# Substitutions in a minibinder against a MarR-type protein from Microbacterium

The binder covered a largely helical surface of an HTH marR-type domain-containing protein from Microbacterium, extending onto neighbouring strands and loops. This surface mixed hydrophobic side chains with polar and charged ones.

Target sequence: MPEPDRPEGGLGDAVRGLQDAMHGATIAIARAMGLNATDASALEHISYAQGQIGPTELGARLGISASSATEVVQRLVDSGHLERHRDERDRRRYVLVPTGAATDEVRTHLIPLRQRLDELEASFTASERTAIARYLCGAADVFRDATRNAPER

Starting binder, 89 residues: MSEKLKLIIYPAKNFYGLFPGLFNIMIAGLVNSSSEDEREDFRRFLKDDSEDLKEYYRELVEYYGSEEEARRTLRALKEALENALKAVS

The two are predicted to dock like this:
């Protein structure tokens, strides 16, 4: 083997590289959907909040003004990614809900990635996949324990 | 189990952790565009006695080799689906 995998430090560098690549892929998918980073982040936050988020709170989460957050919401509605549904209990309020078109666009980009990742996994034996999963899950546990057991020294 | 539900749960075991924000968008939009019959299938899947849910949990445990990671994934998926159903009810 011409250059070794460098077990002591190589796995940590590989994880960092994967994290960077995943972040880049998220940005690229948003661009392919016709969204800038702010619009994509807004759509994610709205989806997580069950659509019950006002412009002030959305703006705070995005690091922009409430008036800019209102413009972001309107852009997402105008582009067909988001709908406003009037709240039955309070007609002055809206619930913001992603559309089926937004789902179709996300699926369009995620399906090919899933296929390529499935092919990658299939290039490993079952024993190798088990070892990879053990490392990744174990590393996640180490980080979780470090935050729980942070030294007071 | 409906075909729409399969579009959610089968990719989730290797994609939800990688792209949780995009996956949440997909779930919410899929539920929003589903018929009431399809939404009732989603609710049935979410019940504590759902055989499909128990089978999916077993698949997650086999995939991760860890019950803790399987439970985390299942909890996140259930919350996303429950939240999406609340938003349209």
């Amino acid at each position: 083997m011409p250059e070794p995998d460098r077990p002591e430090g190589g796995l940590g560098d590989a994880v960092r590289g994967l994290q960077d690549a995943m972040h880049g892929a998220t940005i690229a998918i948003a661009r392919a959907m016709g969204l800038n980073a702010t619009d994509a982040s807004a759509l994610e936050h709205i989806s997580y909040a069950q659509g019950q988020i006002g412009p002030t709170e959305l703006g705070a989460r995005l690091g922009i003004s409430a008036s800019s957050a209102t413009e972001v919401v309107q852009r997402l509605v105008d582009s067909g990614h988001l709908e406003r549904h009037r709240d039955e209990r309070d007609r002055r309020r809206y619930v913001l809900v992603p559309t089926g078109a937004a789902t179709d666009e996300v699926r369009t980009h995620l399906i090919p990635l899933r296929q390529r990742l499935d092919e990658l996994e299939a290039s490993f034996t079952a024993s190798e996949r088990t070892a990879i999963a053990r490392y990744l899950c174990g590393a996640a546990d180490v980080f979780r324990d470090a935050t729980r057991n942070a030294p007071e020294r | 189990m409906s075909e729409k539900l399969k579009l959610i749960i089968y990719p989730a075991k290797n994609f939800y952790g990688l792209f949780p924000g995009l996956f949440n968008i997909m779930i919410a939009g899929l539920v929003n565009s589903s018929s009431e019959d399809e939404r009732e299938d989603f609710r049935r899947f979410l019940k504590d006695d759902s055989e499909d849910l128990k089978e999916y949990y077993r698949e997650l445990v086999e995939y991760y080799g860890s019950e803790e990671e399987a439970r985390r994934t299942l909890r996140a998926l259930k919350e996303a689906l429950e939240n999406a159903l609340k938003a349209v009810s």

All structures and binding effects described here were inferred by computation, and none was observed experimentally. Each design was made from, and compared with, the best one so far, called the parent. All substitutions were in the binder.

## Methionine 26 to leucine and alanine 28 to glycine

In the binder's second helix, Met26 lay against target Thr103, Val106 and Arg107, with a backbone hydrogen bond to Thr103. Ala28 rested on target Pro98.

The pair was predicted to be neutral and was not kept. Leu26 retained the backbone bond and the Arg107 contact, while Gly28 only grazed Pro98. New backbone bonds from binder Ile25 and Gly29 to Thr103 may have offset the lost packing.

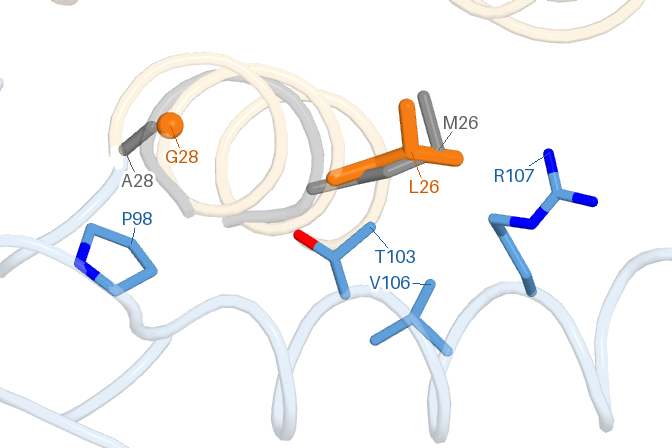
Methionine 26 to leucine and alanine 28 to glycine near target Pro98, Thr103, Val106 and Arg107, with old side chains gray, new ones orange and target residues blue. Each close-up shows one of several predicted models, with close polar atoms joined by dashes; the text counts only contacts that most of the models share.

## Leucine 30 to alanine and glutamate 69 to alanine

Binder Leu30 touched target Thr103 and hydrogen-bonded to it through the backbone. Glu69, in the fifth helix, contacted target Cys137 and formed a salt bridge with Arg144, but sat near the like-charged Asp141.

Computed binding was essentially unchanged, so the parent stayed. Ala30 kept the backbone bond, and Ala69 had no steady contact. Losing an attraction and a repulsion together may have cost little.

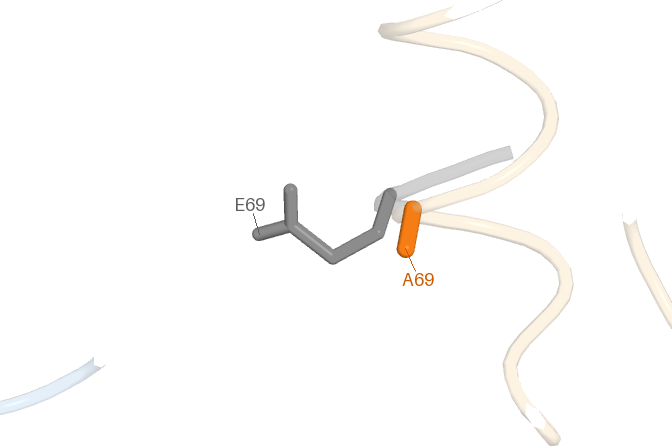
Glutamate 69 to alanine, with the old binder overlaid on the new pose and no target residue near enough to draw.

## Phenylalanine 19 to glutamine and glutamate 69 to alanine

Phe19, in a binder loop, sat against target Ala25, Leu110 and Leu113. Glu69 again started beside target Cys137, Asp141 and Arg144.

This design was predicted to be strongly deleterious and was dropped. It could not be placed reliably on the target, leaving its contacts unknown. Since Ala69 had been tolerated in the previous design, the likelier cause was putting a polar amide on a hydrophobic patch.

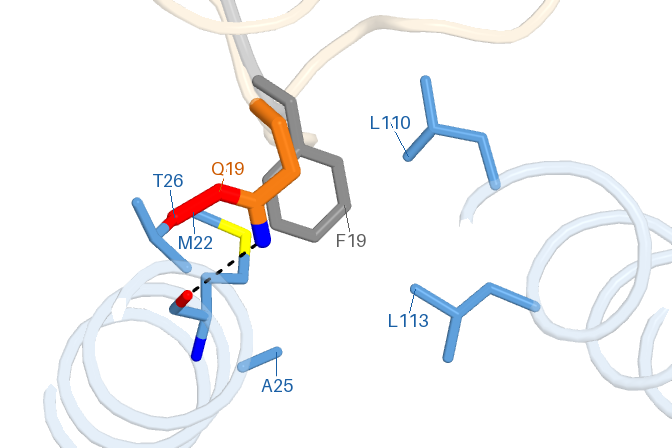
Phenylalanine 19 to glutamine near target Met22, Ala25, Thr26, Leu110 and Leu113.

## Proline 11 to aspartate

Pro11, in the binder's first helix, made only glancing contact with target Arg114.

Computed binding went up sharply, and this design became the parent. Asp11 formed a salt bridge with target Arg107, while binder Asn14 gained contact with target Arg114 and binder Phe15 with target Ile111. The charge pairing probably helped, and removing a proline may also have let the helix settle better.

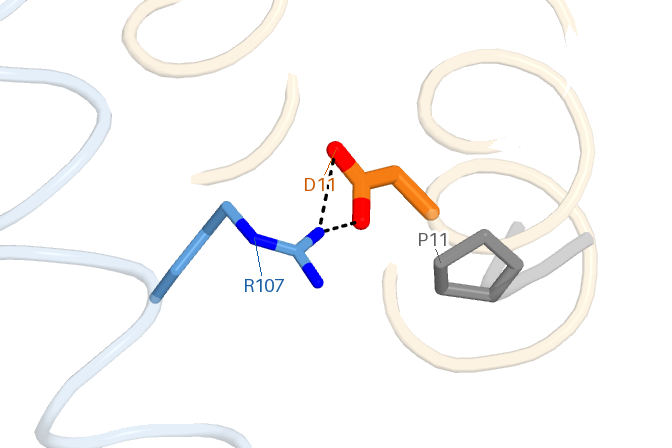
Proline 11 to aspartate beside target Arg107, with the old binder overlaid on the new pose.

## Alanine 28 to glycine and alanine 84 to phenylalanine

Binder Ala28 touched target Pro98, whereas Ala84, in the fifth helix, had no consistent partner.

The modelled interaction got stronger, and both substitutions were carried forward. Phe84 spread across target Ser47, Gln50, Val97 and Pro98, and binder Asn24 gained contacts with Ser47, Tyr48 and Gln50. The ring plausibly filled unused space, perhaps with room provided by Gly28, though neither substitution was tested alone.

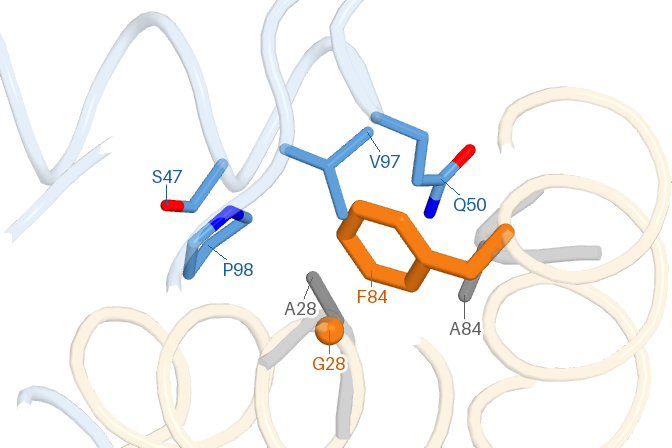
Alanine 84 to phenylalanine and alanine 28 to glycine near target Ser47, Gln50, Val97 and Pro98.

## Phenylalanine 15 to isoleucine

Phe15, in the binder's first helix, covered target Leu110, Ile111 and Arg114.

The design was predicted to bind more weakly and was set aside. Ile15 reached only Leu110, suggesting that a shorter, branched side chain could not span the patch as the ring had.

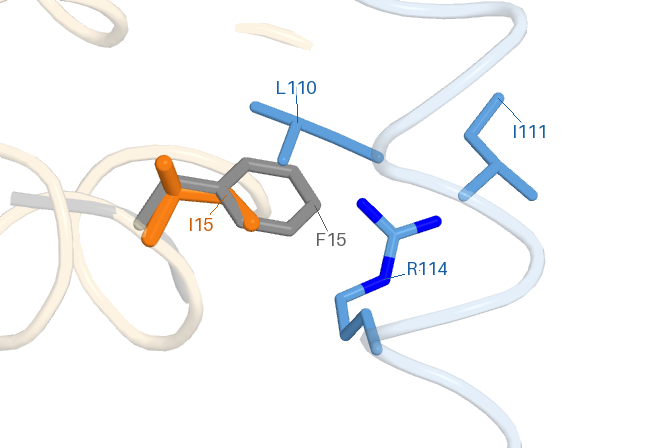
Phenylalanine 15 to isoleucine beside target Leu110, Ile111 and Arg114.

## Leucine 7 to lysine, leucine 18 to glutamate, asparagine 24 to tyrosine and leucine 30 to serine

Binder Leu7 brushed target Arg107, and Leu18 lay loosely by target Met22, Arg114 and Leu117. Asn24 touched target Ser47 and Tyr48 and hydrogen-bonded to Gln50. Leu30 had its packing and backbone bond with target Thr103.

Together these were predicted to be beneficial, giving a new parent. Glu18 formed a salt bridge with Arg114 and leaned on Met22, and Tyr24 lay across Ser47, Tyr48 and Gln50. Ser30 kept the backbone bond, while Lys7 contacted Arg107 despite their like charges. The salt bridge and the broader ring were plausible contributors, but their effects could not be separated.

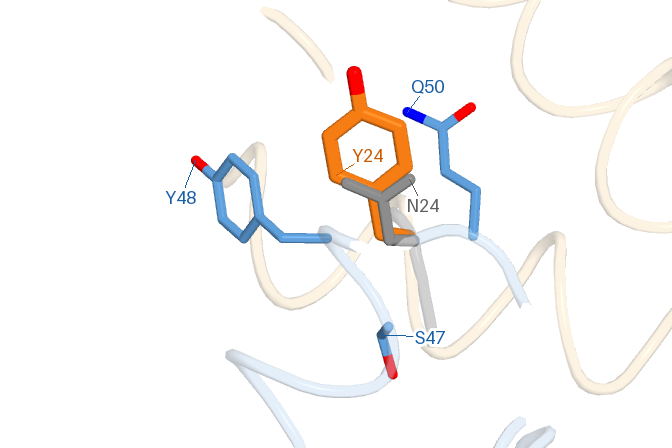
Asparagine 24 to tyrosine beside target Ser47, Tyr48 and Gln50.

## Methionine 26 to leucine, glycine 29 to leucine, valine 88 to asparagine and serine 89 to arginine

Binder Met26 now contacted target Thr103, Val106, Arg107 and Leu110, and Gly29 skimmed the stretch from target Pro98 to Thr103. Near the binder's end, Val88 rested on target His85 and Val97, and Ser89 grazed target Glu88.

Computed binding fell steeply, and the design was discarded. The pose shifted: Leu29 pressed on target Ser47, Pro98 and Thr103, and Leu26 lacked the backbone bond to Thr103. Asn88 and Arg89 made little or no contact. Bulk at position 29 may have displaced the helix, although the lost Val88 packing could also have mattered.

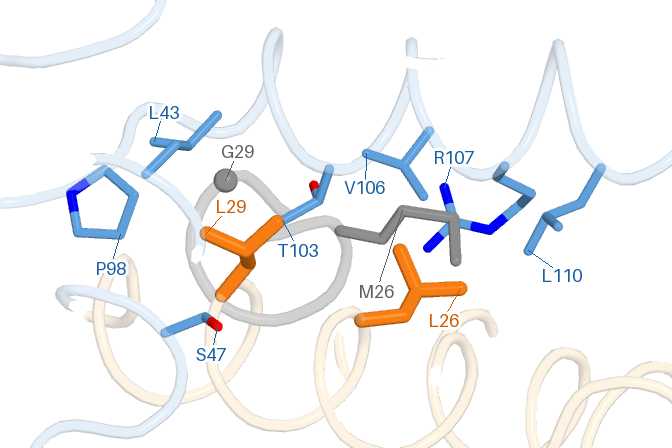
Methionine 26 to leucine and glycine 29 to leucine among target residues including Ser47, Pro98, Thr103 and Val106.

## Methionine 26 to glutamine and tyrosine 63 to phenylalanine

Binder Met26 lay along the target helix from Thr103 to Leu110. Tyr63, in the fourth helix, hydrogen-bonded to target Arg114.

The pair was predicted to be deleterious and was not adopted. Gln26 kept the backbone bond but no longer packed against Thr103 or Leu110, and Phe63, lacking a hydroxyl, had no steady contact. Either loss could have been responsible.

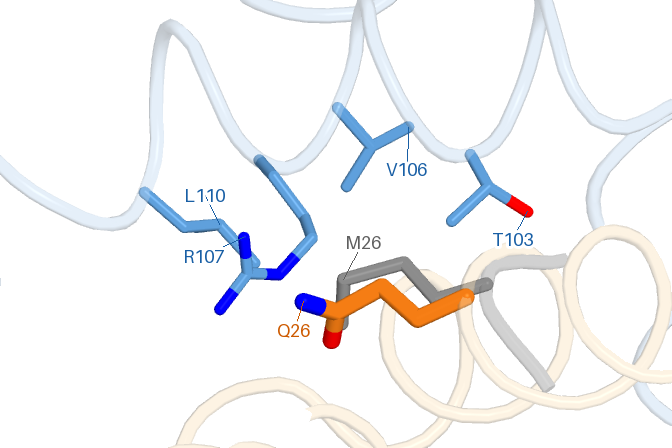
Methionine 26 to glutamine near target Thr103, Val106, Arg107 and Leu110.

## Phenylalanine 15 to tryptophan

Binder Phe15 still occupied the patch formed by target Leu110, Ile111 and Arg114.

The modelled interaction stayed about as strong, and phenylalanine was retained. Trp15 held Leu110 and Arg114 and exchanged Ile111 for Leu113 and Leu117. The site appeared to accept a larger aromatic ring without rewarding it.

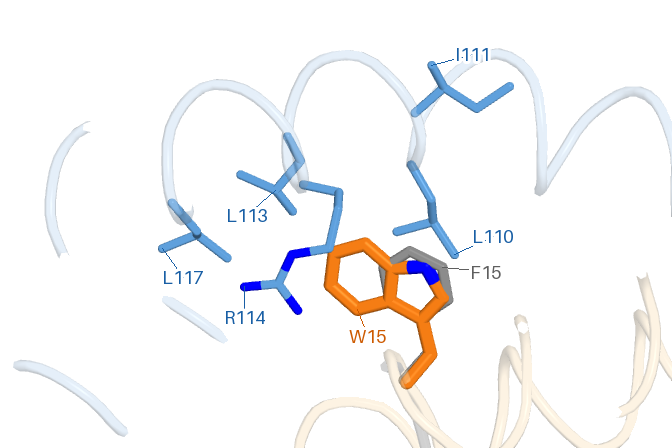
Phenylalanine 15 to tryptophan among target Leu110, Ile111, Leu113, Arg114 and Leu117.

## Phenylalanine 15 to isoleucine and arginine 72 to tyrosine

Binder Phe15 contacted target Leu110, Ile111 and Arg114. Arg72, in the fifth helix, lay against the like-charged target Arg144.

Computed binding went down, leaving the parent in place. Tyr72 kept the Arg144 contact without the repulsion, but Ile15 missed Ile111. Isoleucine alone had been deleterious in an earlier prediction, making it the likelier cause.

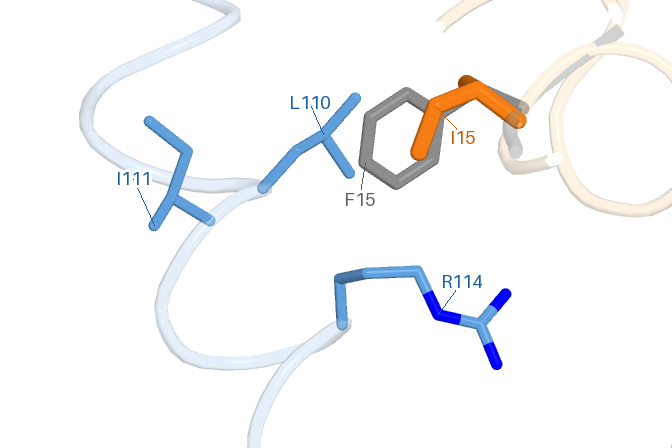
Phenylalanine 15 to isoleucine near target Leu110, Ile111 and Arg114.

## Alanine 80 to glutamate and valine 88 to arginine

In the binder's fifth helix, Ala80 just reached target Gln50, and Val88 sat on the strand residues His85 and Val97 of the target.

This design was predicted to bind far more weakly and was dropped. Glu80 remained marginal, Arg88 only brushed target His85 and Glu88, and binder Asn83 lost its hydrogen bond to Gln50. A long, charged side chain may have fitted poorly where valine had packed, though Glu80 could have contributed.

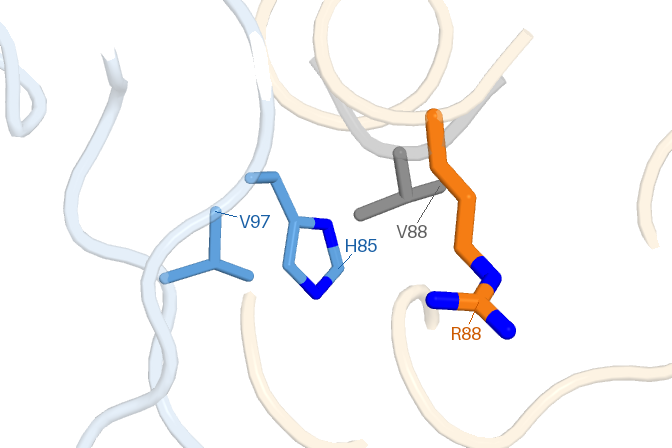
Valine 88 to arginine near target His85 and Val97.

## Lysine 7 to tyrosine, leucine 22 to asparagine, tyrosine 24 to serine and asparagine 83 to tyrosine

Binder Lys7 touched target Arg107, and Leu22 nestled against target Thr26, Val106 and Leu110. Tyr24 covered target Ser47, Tyr48 and Gln50, and Asn83 hydrogen-bonded to that same glutamine.

The modelled interaction became much weaker, so none was kept. Tyr7 stayed on Arg107, but Asn22 retained only Val106, Ser24 engaged only Ser47, and Tyr83 lost the hydrogen bond. The damage was probably shared among several sites.

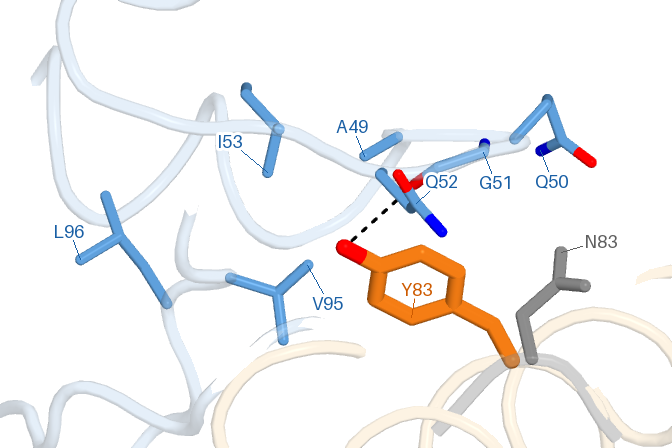
Asparagine 83 to tyrosine near target Gln50, Gly51, Gln52 and Val95.

## Aspartate 11 to glutamate and tyrosine 63 to leucine

Binder Asp11 formed a salt bridge with target Arg107, and Tyr63 a hydrogen bond with target Arg114.

The substitutions were predicted to be deleterious, and the parent stood. Glu11 preserved the salt bridge, while Leu63 merely grazed target Ala133. This again suggested a role for the tyrosine hydroxyl, although the longer acid may also have disturbed nearby packing.

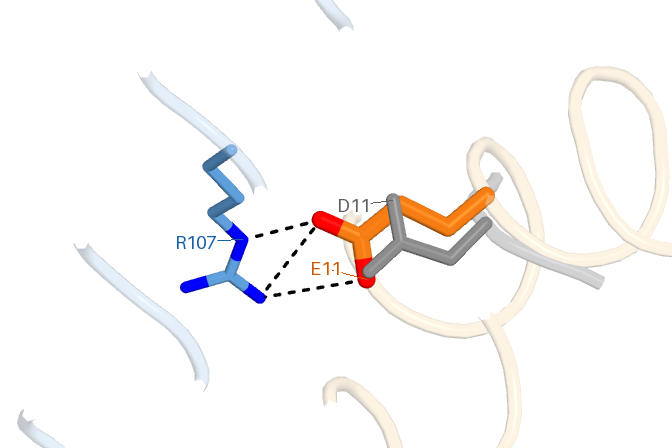
Aspartate 11 to glutamate beside target Arg107.

## Aspartate 11 to phenylalanine, phenylalanine 15 to leucine, tyrosine 24 to phenylalanine and alanine 80 to leucine

Binder Asp11 paired with target Arg107, and Phe15 covered target Leu110, Ile111 and Arg114. Tyr24 lay on target Ser47, Tyr48 and Gln50, the last of which Ala80 lightly touched.

Computed binding dropped substantially, and the design was not taken further. Phe24 contacted target Ile46, Ser47, Gln50, Gly51 and Pro98, and Leu80 packed against Gln50. However, Phe11 lay on Arg114 with no salt bridge, and Leu15 reached only Leu110. These first-helix losses probably outweighed the added packing.

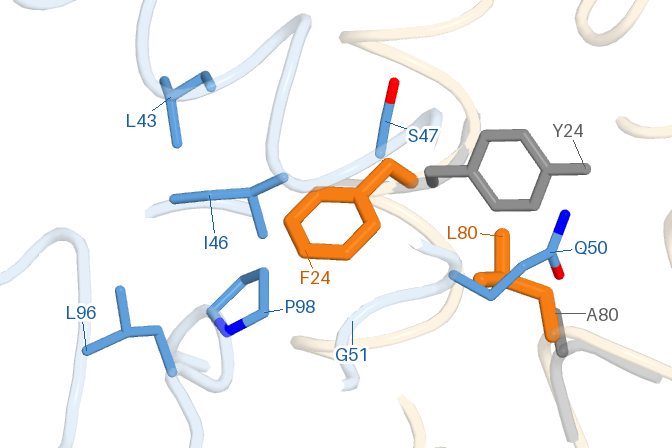
Tyrosine 24 to phenylalanine and alanine 80 to leucine near target Ile46, Ser47, Gln50, Gly51 and Pro98.

## Phenylalanine 15 to valine and valine 88 to methionine

Binder Phe15 spanned target Leu110, Ile111 and Arg114, while Val88 rested on target His85 and Val97.

Much weaker binding was predicted, and the parent was retained. Met88 kept both of valine's partners, but Val15 touched only Leu110. The smaller side chain at position 15 was the more likely cause, in line with the isoleucine designs.

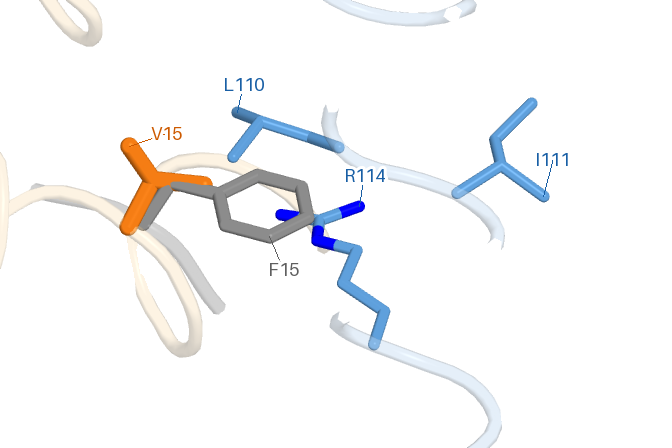
Phenylalanine 15 to valine near target Leu110, Ile111 and Arg114.

## The resulting binder and the target's preferences

The best design overall came from the seventh round and carried Lys7, Asp11, Glu18, Tyr24, Gly28, Ser30 and Phe84. It was predicted to bind far more tightly than the starting binder, with a confidently modelled interface.

Final binder: MSEKLKKIIYDAKNFYGEFPGLFYIMIGGSVNSSSEDEREDFRRFLKDDSEDLKEYYRELVEYYGSEEEARRTLRALKEALENFLKAVS

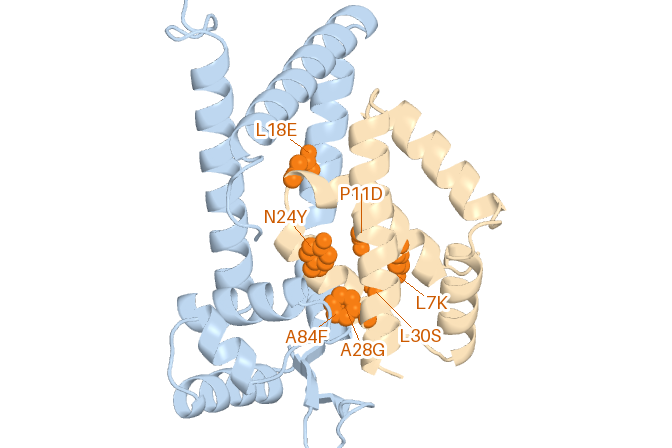
The whole final complex, with the target pale blue, the binder pale orange and side chains that differ from the start shown as orange spheres.

The predictions favored hydrophobic cover around target Leu110, with an aromatic ring at binder position 15, supported by Phe19, Leu22 and Met26. They also favored acids facing the adjacent target arginines: binder Asp11 at Arg107, the only gain traced to a single substitution, and probably Glu18 at Arg114, where Tyr63 added a hydrogen bond.

Around target Ser47, Gln50 and the nearby strands, the favored designs had aromatic rings at binder positions 24 and 84, a hydrogen-bonding Asn83 and a compact, hydrophobic Val88. Binder positions 30 and 69 appeared more forgiving.

The predictions argued most clearly against smaller aliphatic side chains at binder position 15. On evidence from combined substitutions only, they also discouraged polar replacements at 19, 22 and 88, bulk at 29, and loss of the hydroxyl at 63.